Client: How does a small protein hold a helical surface that mixes charged side chains with greasy ones? My target is 3-dehydroquinate dehydratase from Thermodesulfovibrio yellowstonii.

Target sequence: MLLQNIPAIAVVLKDKDVLSIPKEELKGADLIELRVDMFEKTENISDIFETAKRKYNLPLLCTIRLPEEGGKREIKNRVEIYQAVIPFCNFFDIEIFSNEAPFLRQLSIKNNITLIGSYHNFINTPSMEQLEEVFDRGKTMGMDIIKIATMVNEKKDIETLLYFTLRHKLDRIIVLGMGQKGIPSRIINPVFGSMITYASLNEISAPGQIHLKDMVHIFKVMGLRG

Starting 70-residue minibinder: MKRYAVDRELLYSGEFPVPASEEGKENAYAYYFKIKKELEVINMDDMKWYRLEKDEEDEDFVYFLGEEIK

Structure prediction before any mutation:
């Protein structure tokens, strides 16, 4: 198993972070998500991944987030970039509804990459029925892990996400609520079956992200870490 | 509007994805999404999804009209 701890804490970094942040600042993280859509430079993406692998010695997750699902900019030729970073990565994230998803599924199988099929809703938290439709699509397309991140506008949204997490606790899932009101889901859903929670270090990459040091501390208080 | 042919035995086996052919070229894969009860293809030439509606069927193939999902 590639992850030392489940539920795992993923720290989100961009190219400048890899170049400037020492290994000891990542204490408590189980993997690194490299958000290529947040990189300042696109010329040396594979060099950044190689550097991160050598410097931090943690599993790497490559995410090139589409703008319509919260990405910071459009990166053309995403498939070529995913191919270039295969030697350094253990995980890819691809949006379930993206046109590239079937190809990335083929690419990930060929190269023993764990594929996270993701869905982001920055407006609201859909009904249980709509979330089940997203899950069914991801399973049917062969995603290894299904990630659902939705905006929390009210407490009922957290209840929906928690019920979905509990219903799928035997599946490989990541379920979180975005925004300030969604913060409780980032803490509690991991207890009940969400495999990965995401934490920031310098800058947040999604609304409501918790700083790595705080997330590690919370997991220690809850007995999920030593 | 595009037209796809799918091998009848493969389609009714219920094991997806299955190959689909556009104008004799095997360039697509069909998926059946059980909860929505929808059949869709991903066309590998243009990298677009099409929702399939049955058009006709013979002994060997089922033919579908595909409408682009936008």
């Amino acid at each position: 198993m590639l992850l030392q701890n489940i539920p795992a804490i993923a720290v989100v970094l961009k190219d400048k972070d890899v170049l400037s942040i020492p290994k000891e600042e990542l204490k408590g993280a189980d993997l690194i998500e490299l958000r290529v859509d947040m990189f300042e430079k696109t010329e040396n993406i594979s060099d950044i991944f190689e550097t991160a692998k050598r410097k931090y010695n943690l599993p790497l997750l490559c995410t090139i987030r589409l703008p319509e699902e919260g990405g910071k900019r459009e990166i053309k030729n995403r498939v070529e970039i995913y191919q270039a970073v295969i030697p350094f990565c253990n995980f890819f994230d691809i949006e379930i509804f993206s046109n590239e998803a079937p190809f990335l599924r083929q690419l990930s199988i060929k190269n023993n990459i764990t594929l996270i099929g993701s869905y982001h809703n920055f407006i609201n938290t859909p009904s249980m029925e709509q979330l089940e439709e997203v899950f069914d699509r991801g399973k049917t397309m062969g995603m290894d892990i299904i990630k659902i991140a939705t905006m929390v506008n009210e407490k009922k949204d957290i209840e929906t996400l928690l019920y979905f997490t509990l219903r799928h606790k035997l599946d490989r899932i990541i379920v979180l609520g975005m925004g300030q009101k969604g913060i409780p889901s980032r803490i509690i859903n991991p207890v009940f079956g969400s495999m990965i929670t995401y934490a920031s270090l310098n800058e947040i990459s999604a609304p409501g992200q918790i700083h790595l040091k705080d997330m590690v501390h919370i997991f220690k208080v809850m007995g999920l870490r030593g | 509007m595009k037209r796809y042919a799918v091998d009848r035995e493969l389609l009714y086996s219920g094991e997806f994805p299955v190959p689909a052919s556009e104008e004799g070229k095997e360039n697509a894969y069909a998926y059946y999404f059980k909860i929505k009860k929808e059949l869709e293809v991903i066309n590998m030439d243009d990298m677009k999804w099409y929702r399939l509606e049955k058009d006709e069927e013979d002994e060997d193939f089922v033919y579908f009209l595909g409408e682009e999902i936008k």

Consultant: It has to cover nonpolar groups while leaving polar ones a partner. At the start, binder Y31, F33 and W49 gather around target M141, the backbone of binder K34 and I35 hydrogen-bonds to target D136, and binder E40 forms a salt bridge with target R137. All structures are computed, and every outcome compares predicted interfaces rather than measurements.

Client: What does E15L do, in a binder loop?

Consultant: It ranks lower than the start. E15 has no stable contact with the target, yet with leucine the binder cannot be placed reliably. The contacts don't explain why.

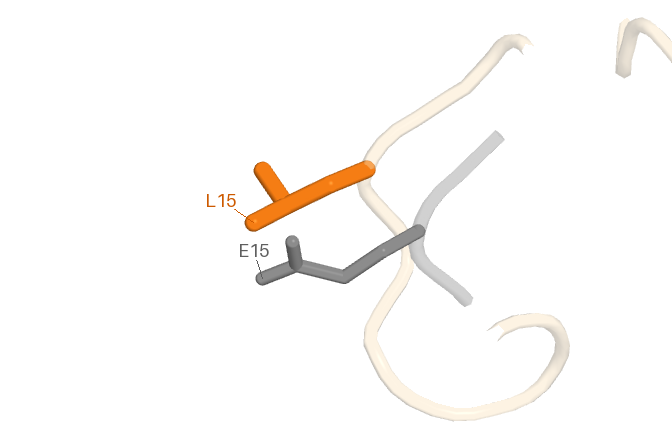
E15L, with no target residue near enough to draw; close-ups show old side chains in gray, new ones in orange and target residues in blue. Each close-up shows one of several predicted models, with close polar atoms joined by dashes; the description keeps to bonds found in a majority of the models.

Client: And I35R, in another loop?

Consultant: This variant also ranks lower. Isoleucine rests against target E133 and D136, whereas arginine leaves the pose uncertain. Despite the nearby acids, the spot may suit a compact nonpolar group better than a long, charged one.

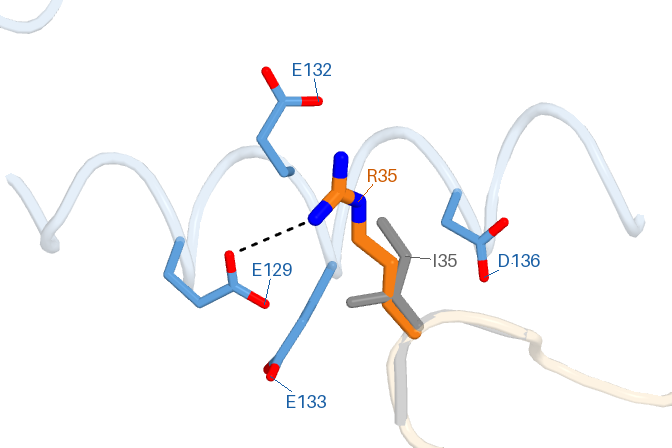
I35R with target E129, E132, E133 and D136.

Client: What about E15L, E22Y, M44F and M47R together?

Consultant: The combination ranks higher and becomes the running best. Binder loop residue 44 goes from grazing target F103 to packing against it. On strand 5, R47 keeps a backbone hydrogen bond to target N99 and also reaches F103. Binder positions 15 and 22 make no lasting contact before or after. Covering F103 plausibly helps, but this variant isolates no single edit.

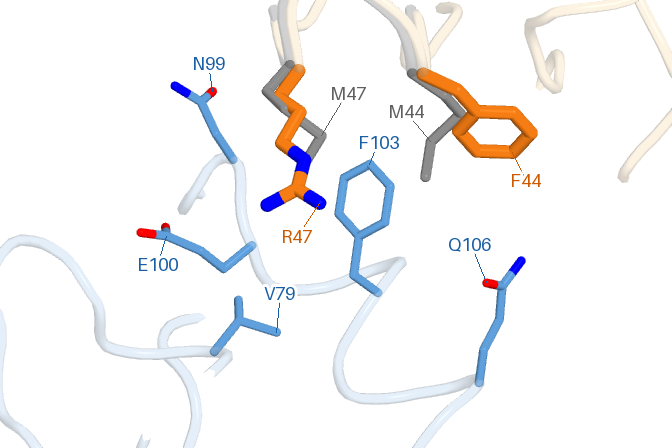
M47R and M44F with target V79, N99, E100, F103 and Q106.

Client: How does F33N fare, on strand 3?

Consultant: It ranks far lower. The phenylalanine lies across target R137, T140 and M141, and with asparagine no dependable pose emerges. A small polar amide probably cannot replace that broad nonpolar face.

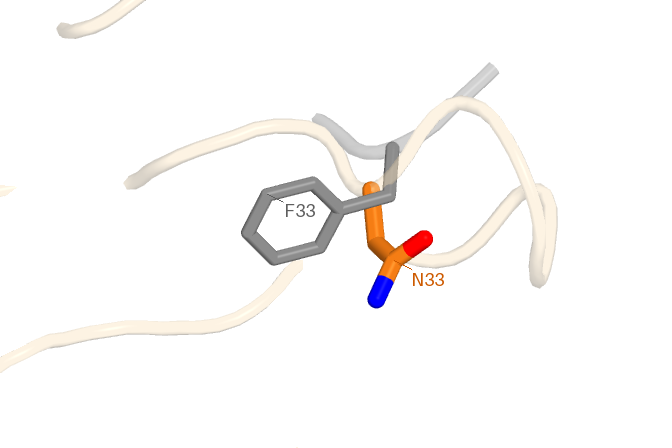
F33N, with the old binder laid onto the new pose and no target residue near enough to draw.

Client: And I42F, on strand 4?

Consultant: Slightly higher, so it is kept. Isoleucine touches target P102 and F103, and the larger ring adds N99. Binder F44 also gains target P102 and Q106, and binder Y31 gains T140, although binder W49 loses a hydrogen bond to the target's S98 backbone. Fuller packing may narrowly outweigh that loss.

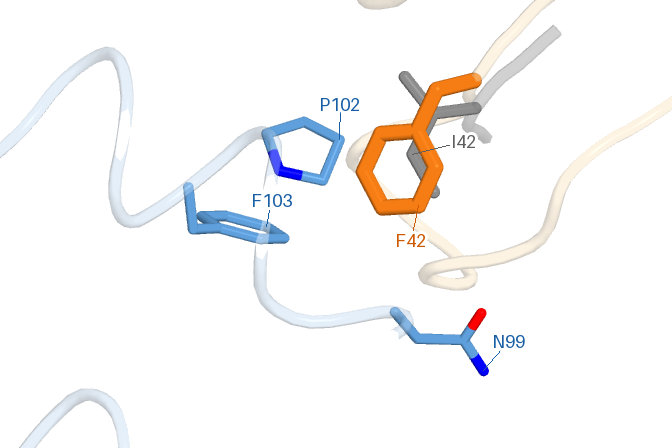
I42F with target N99, P102 and F103.

Client: What happens with R47L?

Consultant: The variant ranks lower. Leucine only brushes target N99, giving up the backbone hydrogen bond and the contact with target F103. Binder F42 loses F103 too, and new contacts elsewhere apparently don't compensate.

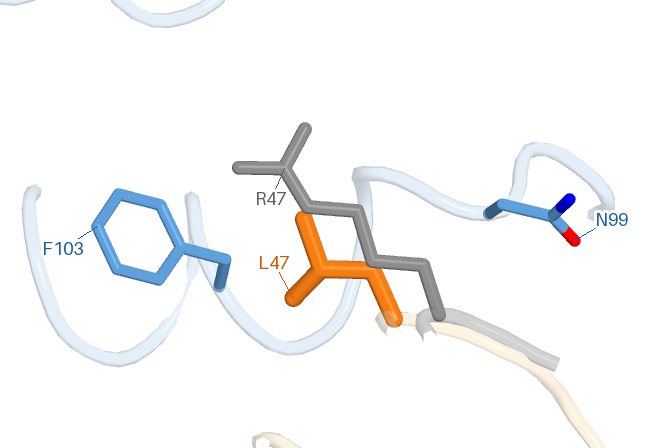
R47L with target N99 and F103.

Client: What about V41L, on strand 4?

Consultant: It ranks slightly higher and is carried forward. Neither side chain steadily touches the target, and binder R47 loses its backbone hydrogen bond to target N99, so the contacts leave this gain unexplained.

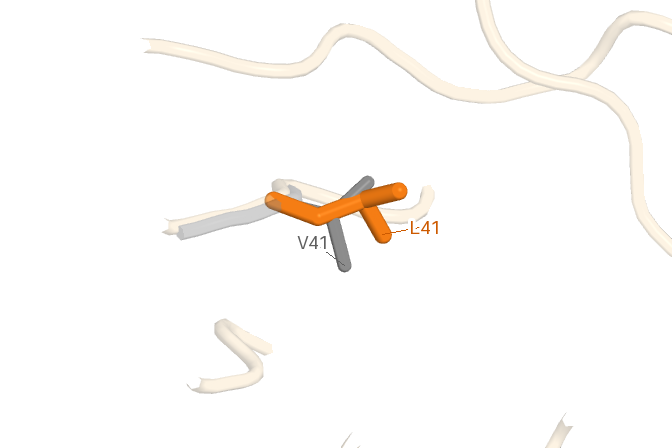
V41L, with no target residue near enough to draw.

Client: And R47N?

Consultant: That ranks lower than the running best. Asparagine merely skims target N99, and binder positions 47 and 42 again both lose target F103. Since a nonpolar and a polar replacement share this result, arginine's long reach may be what counts.

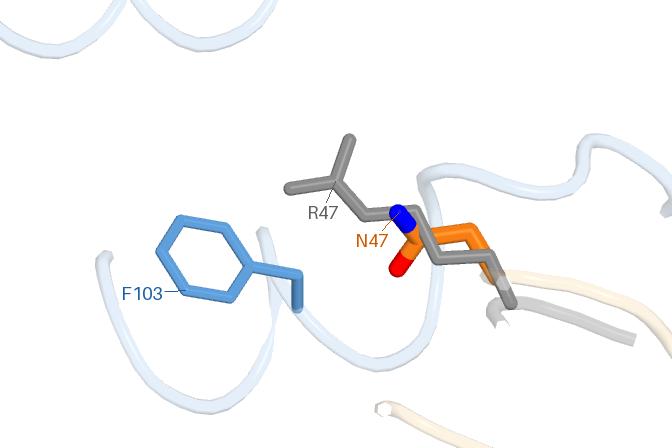
R47N with target F103.

Client: How does the loop edit K34Y do?

Consultant: It ranks lower. The backbone hydrogen bond to target D136 survives, and binder R47 even regains its bond to target N99, so lost contacts are no explanation. Lysine's positive charge may suit this acidic stretch of the target.

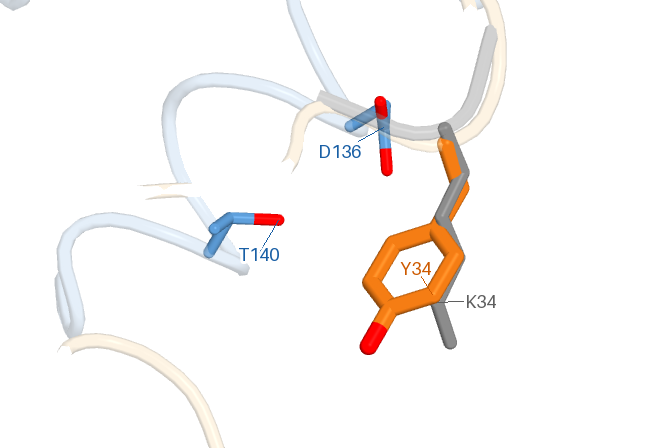
K34Y with target D136 and T140.

Client: What does F44Y give?

Consultant: A lower rank. Tyrosine meets target P102, F103 and Q106 just as phenylalanine does, but binder F42 loses target N99. The added hydroxyl may nudge the neighboring packing or be costly to remove from water.

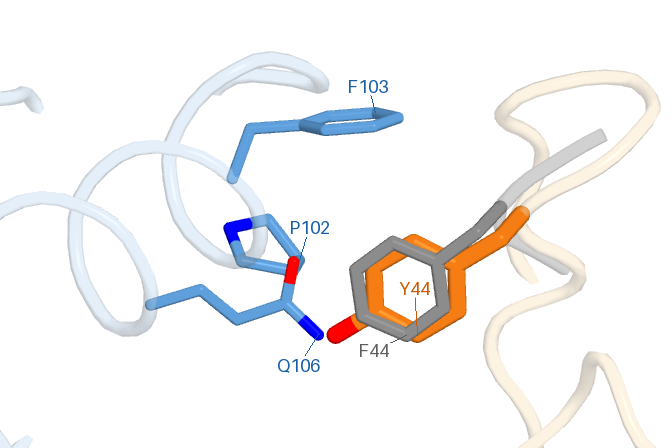
F44Y with target P102, F103 and Q106.

Client: And Y32L, on strand 3?

Consultant: This one ranks far lower. Y32 hardly reaches target T140, yet leucine leaves the binder without a convincing placement. Perhaps the tyrosine supports the strand that presents binder Y31 and F33.

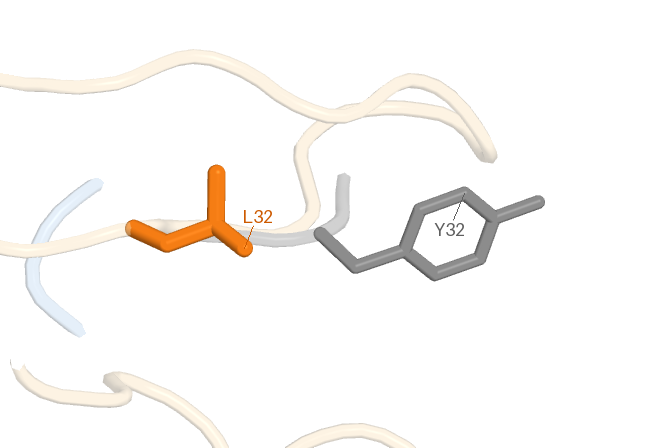
Y32L, with the old binder laid onto the new pose and no target residue near enough to draw.

Client: What about F44M, restoring the starting residue?

Consultant: It ranks lower, so F44 stays. Methionine holds target F103 but lets go of P102 and Q106. Elsewhere, binder Y29 gains a hydrogen bond to Q106, while binder K36 approaches the like-charged target R137. This reversal suggests that F44 contributes to the earlier combination's gain, probably through its broad, flat ring.

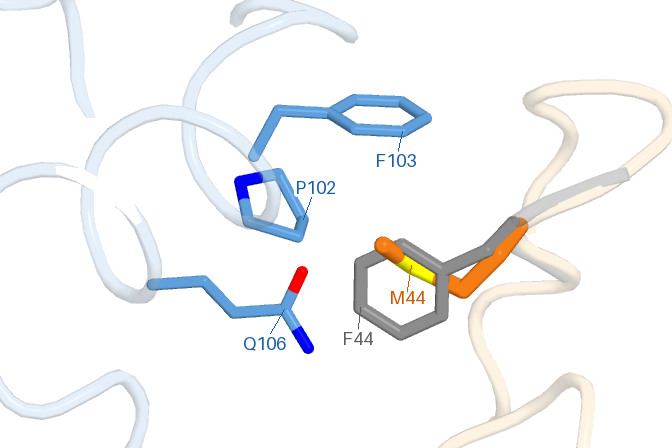
F44M with target P102, F103 and Q106.

Client: How does P17N fare, on strand 2?

Consultant: It ranks slightly higher and joins the running best. Proline only grazes target T140, whereas asparagine hydrogen-bonds to that residue's backbone, and binder K34 gains a salt bridge to target D136. Proline cannot donate a hydrogen bond, so supplying a donor may be the benefit.

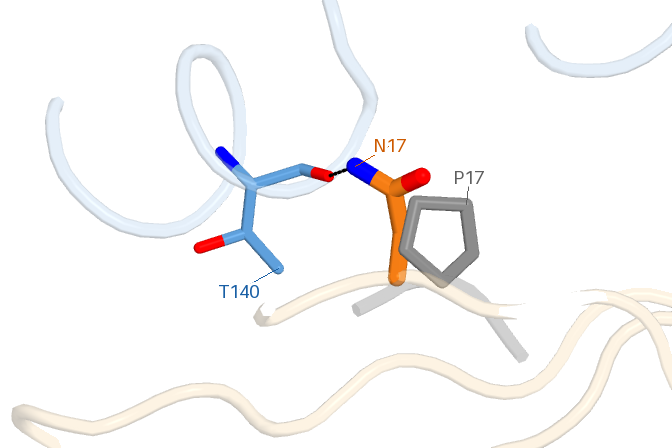
P17N with target T140.

Client: And F42V?

Consultant: Far lower. Phenylalanine spans target N99, P102 and F103, while valine reaches only P102. Taken with isoleucine's intermediate coverage, this suggests that the position rewards nonpolar bulk.

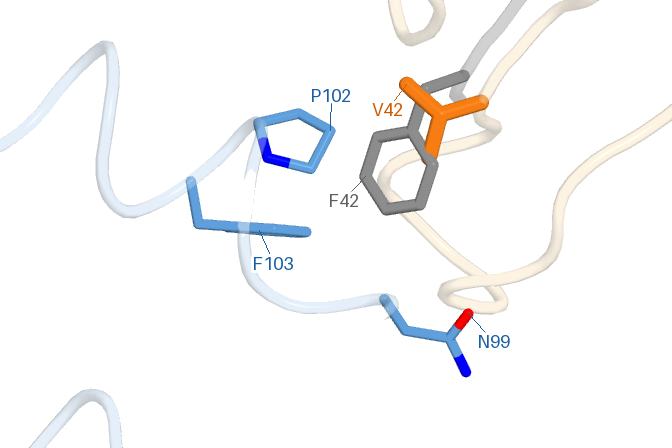
F42V with target N99, P102 and F103.

Client: What happens with I35V?

Consultant: The variant ranks slightly higher, and the edit is kept. Valine preserves the packing against target E133 and D136 and the backbone hydrogen bond to D136. Unchanged contacts don't explain the gain, though it fits the preference for compactness suggested by I35R.

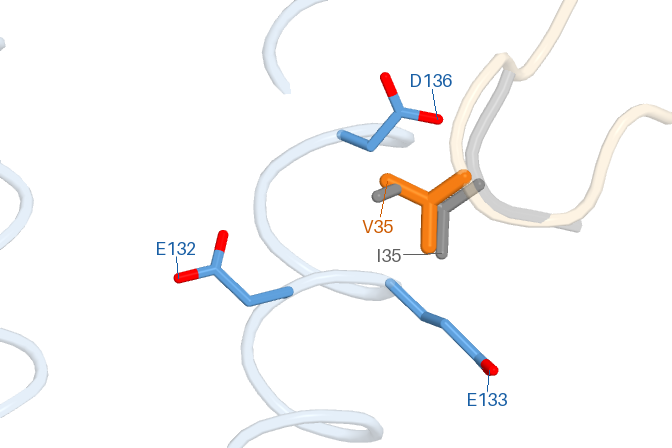
I35V with target E132, E133 and D136.

Client: Which design is best overall?

Consultant: The one carrying E15L, P17N, E22Y, I35V, V41L, I42F, M44F and M47R. It ranks far higher than the start, and its predicted interface is moderately confident.

Its sequence: MKRYAVDRELLYSGLFNVPASYEGKENAYAYYFKVKKELELFNFDDRKWYRLEKDEEDEDFVYFLGEEIK

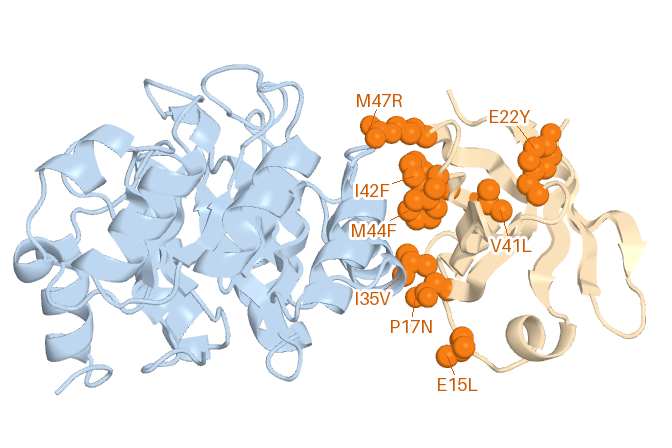
The whole final complex, with the target pale blue, the binder pale orange and side chains that differ from the start as orange spheres.

Client: So what does this target want from a binder?

Consultant: The predictions favor covering two patches. Around target P102 and F103, they favor phenylalanines at binder positions 42 and 44 and a long arginine at 47. Around target T140 and M141, they favor the binder's aromatic F33 and, slightly, a hydrogen-bond donor at 17. Along target E133 and D136, the preferred binder loop offers backbone hydrogen bonds, with lysine at 34 and a compact nonpolar residue at 35. Binder F16, Y31, K36, E40 and W49 also make contacts, but no variant tests them.

The predictions disfavor shrinking binder positions 33, 42 or 47, putting tyrosine or methionine at 44, and placing tyrosine at 34 or arginine at 35. They also favor keeping binder Y32, however little of the target it touches.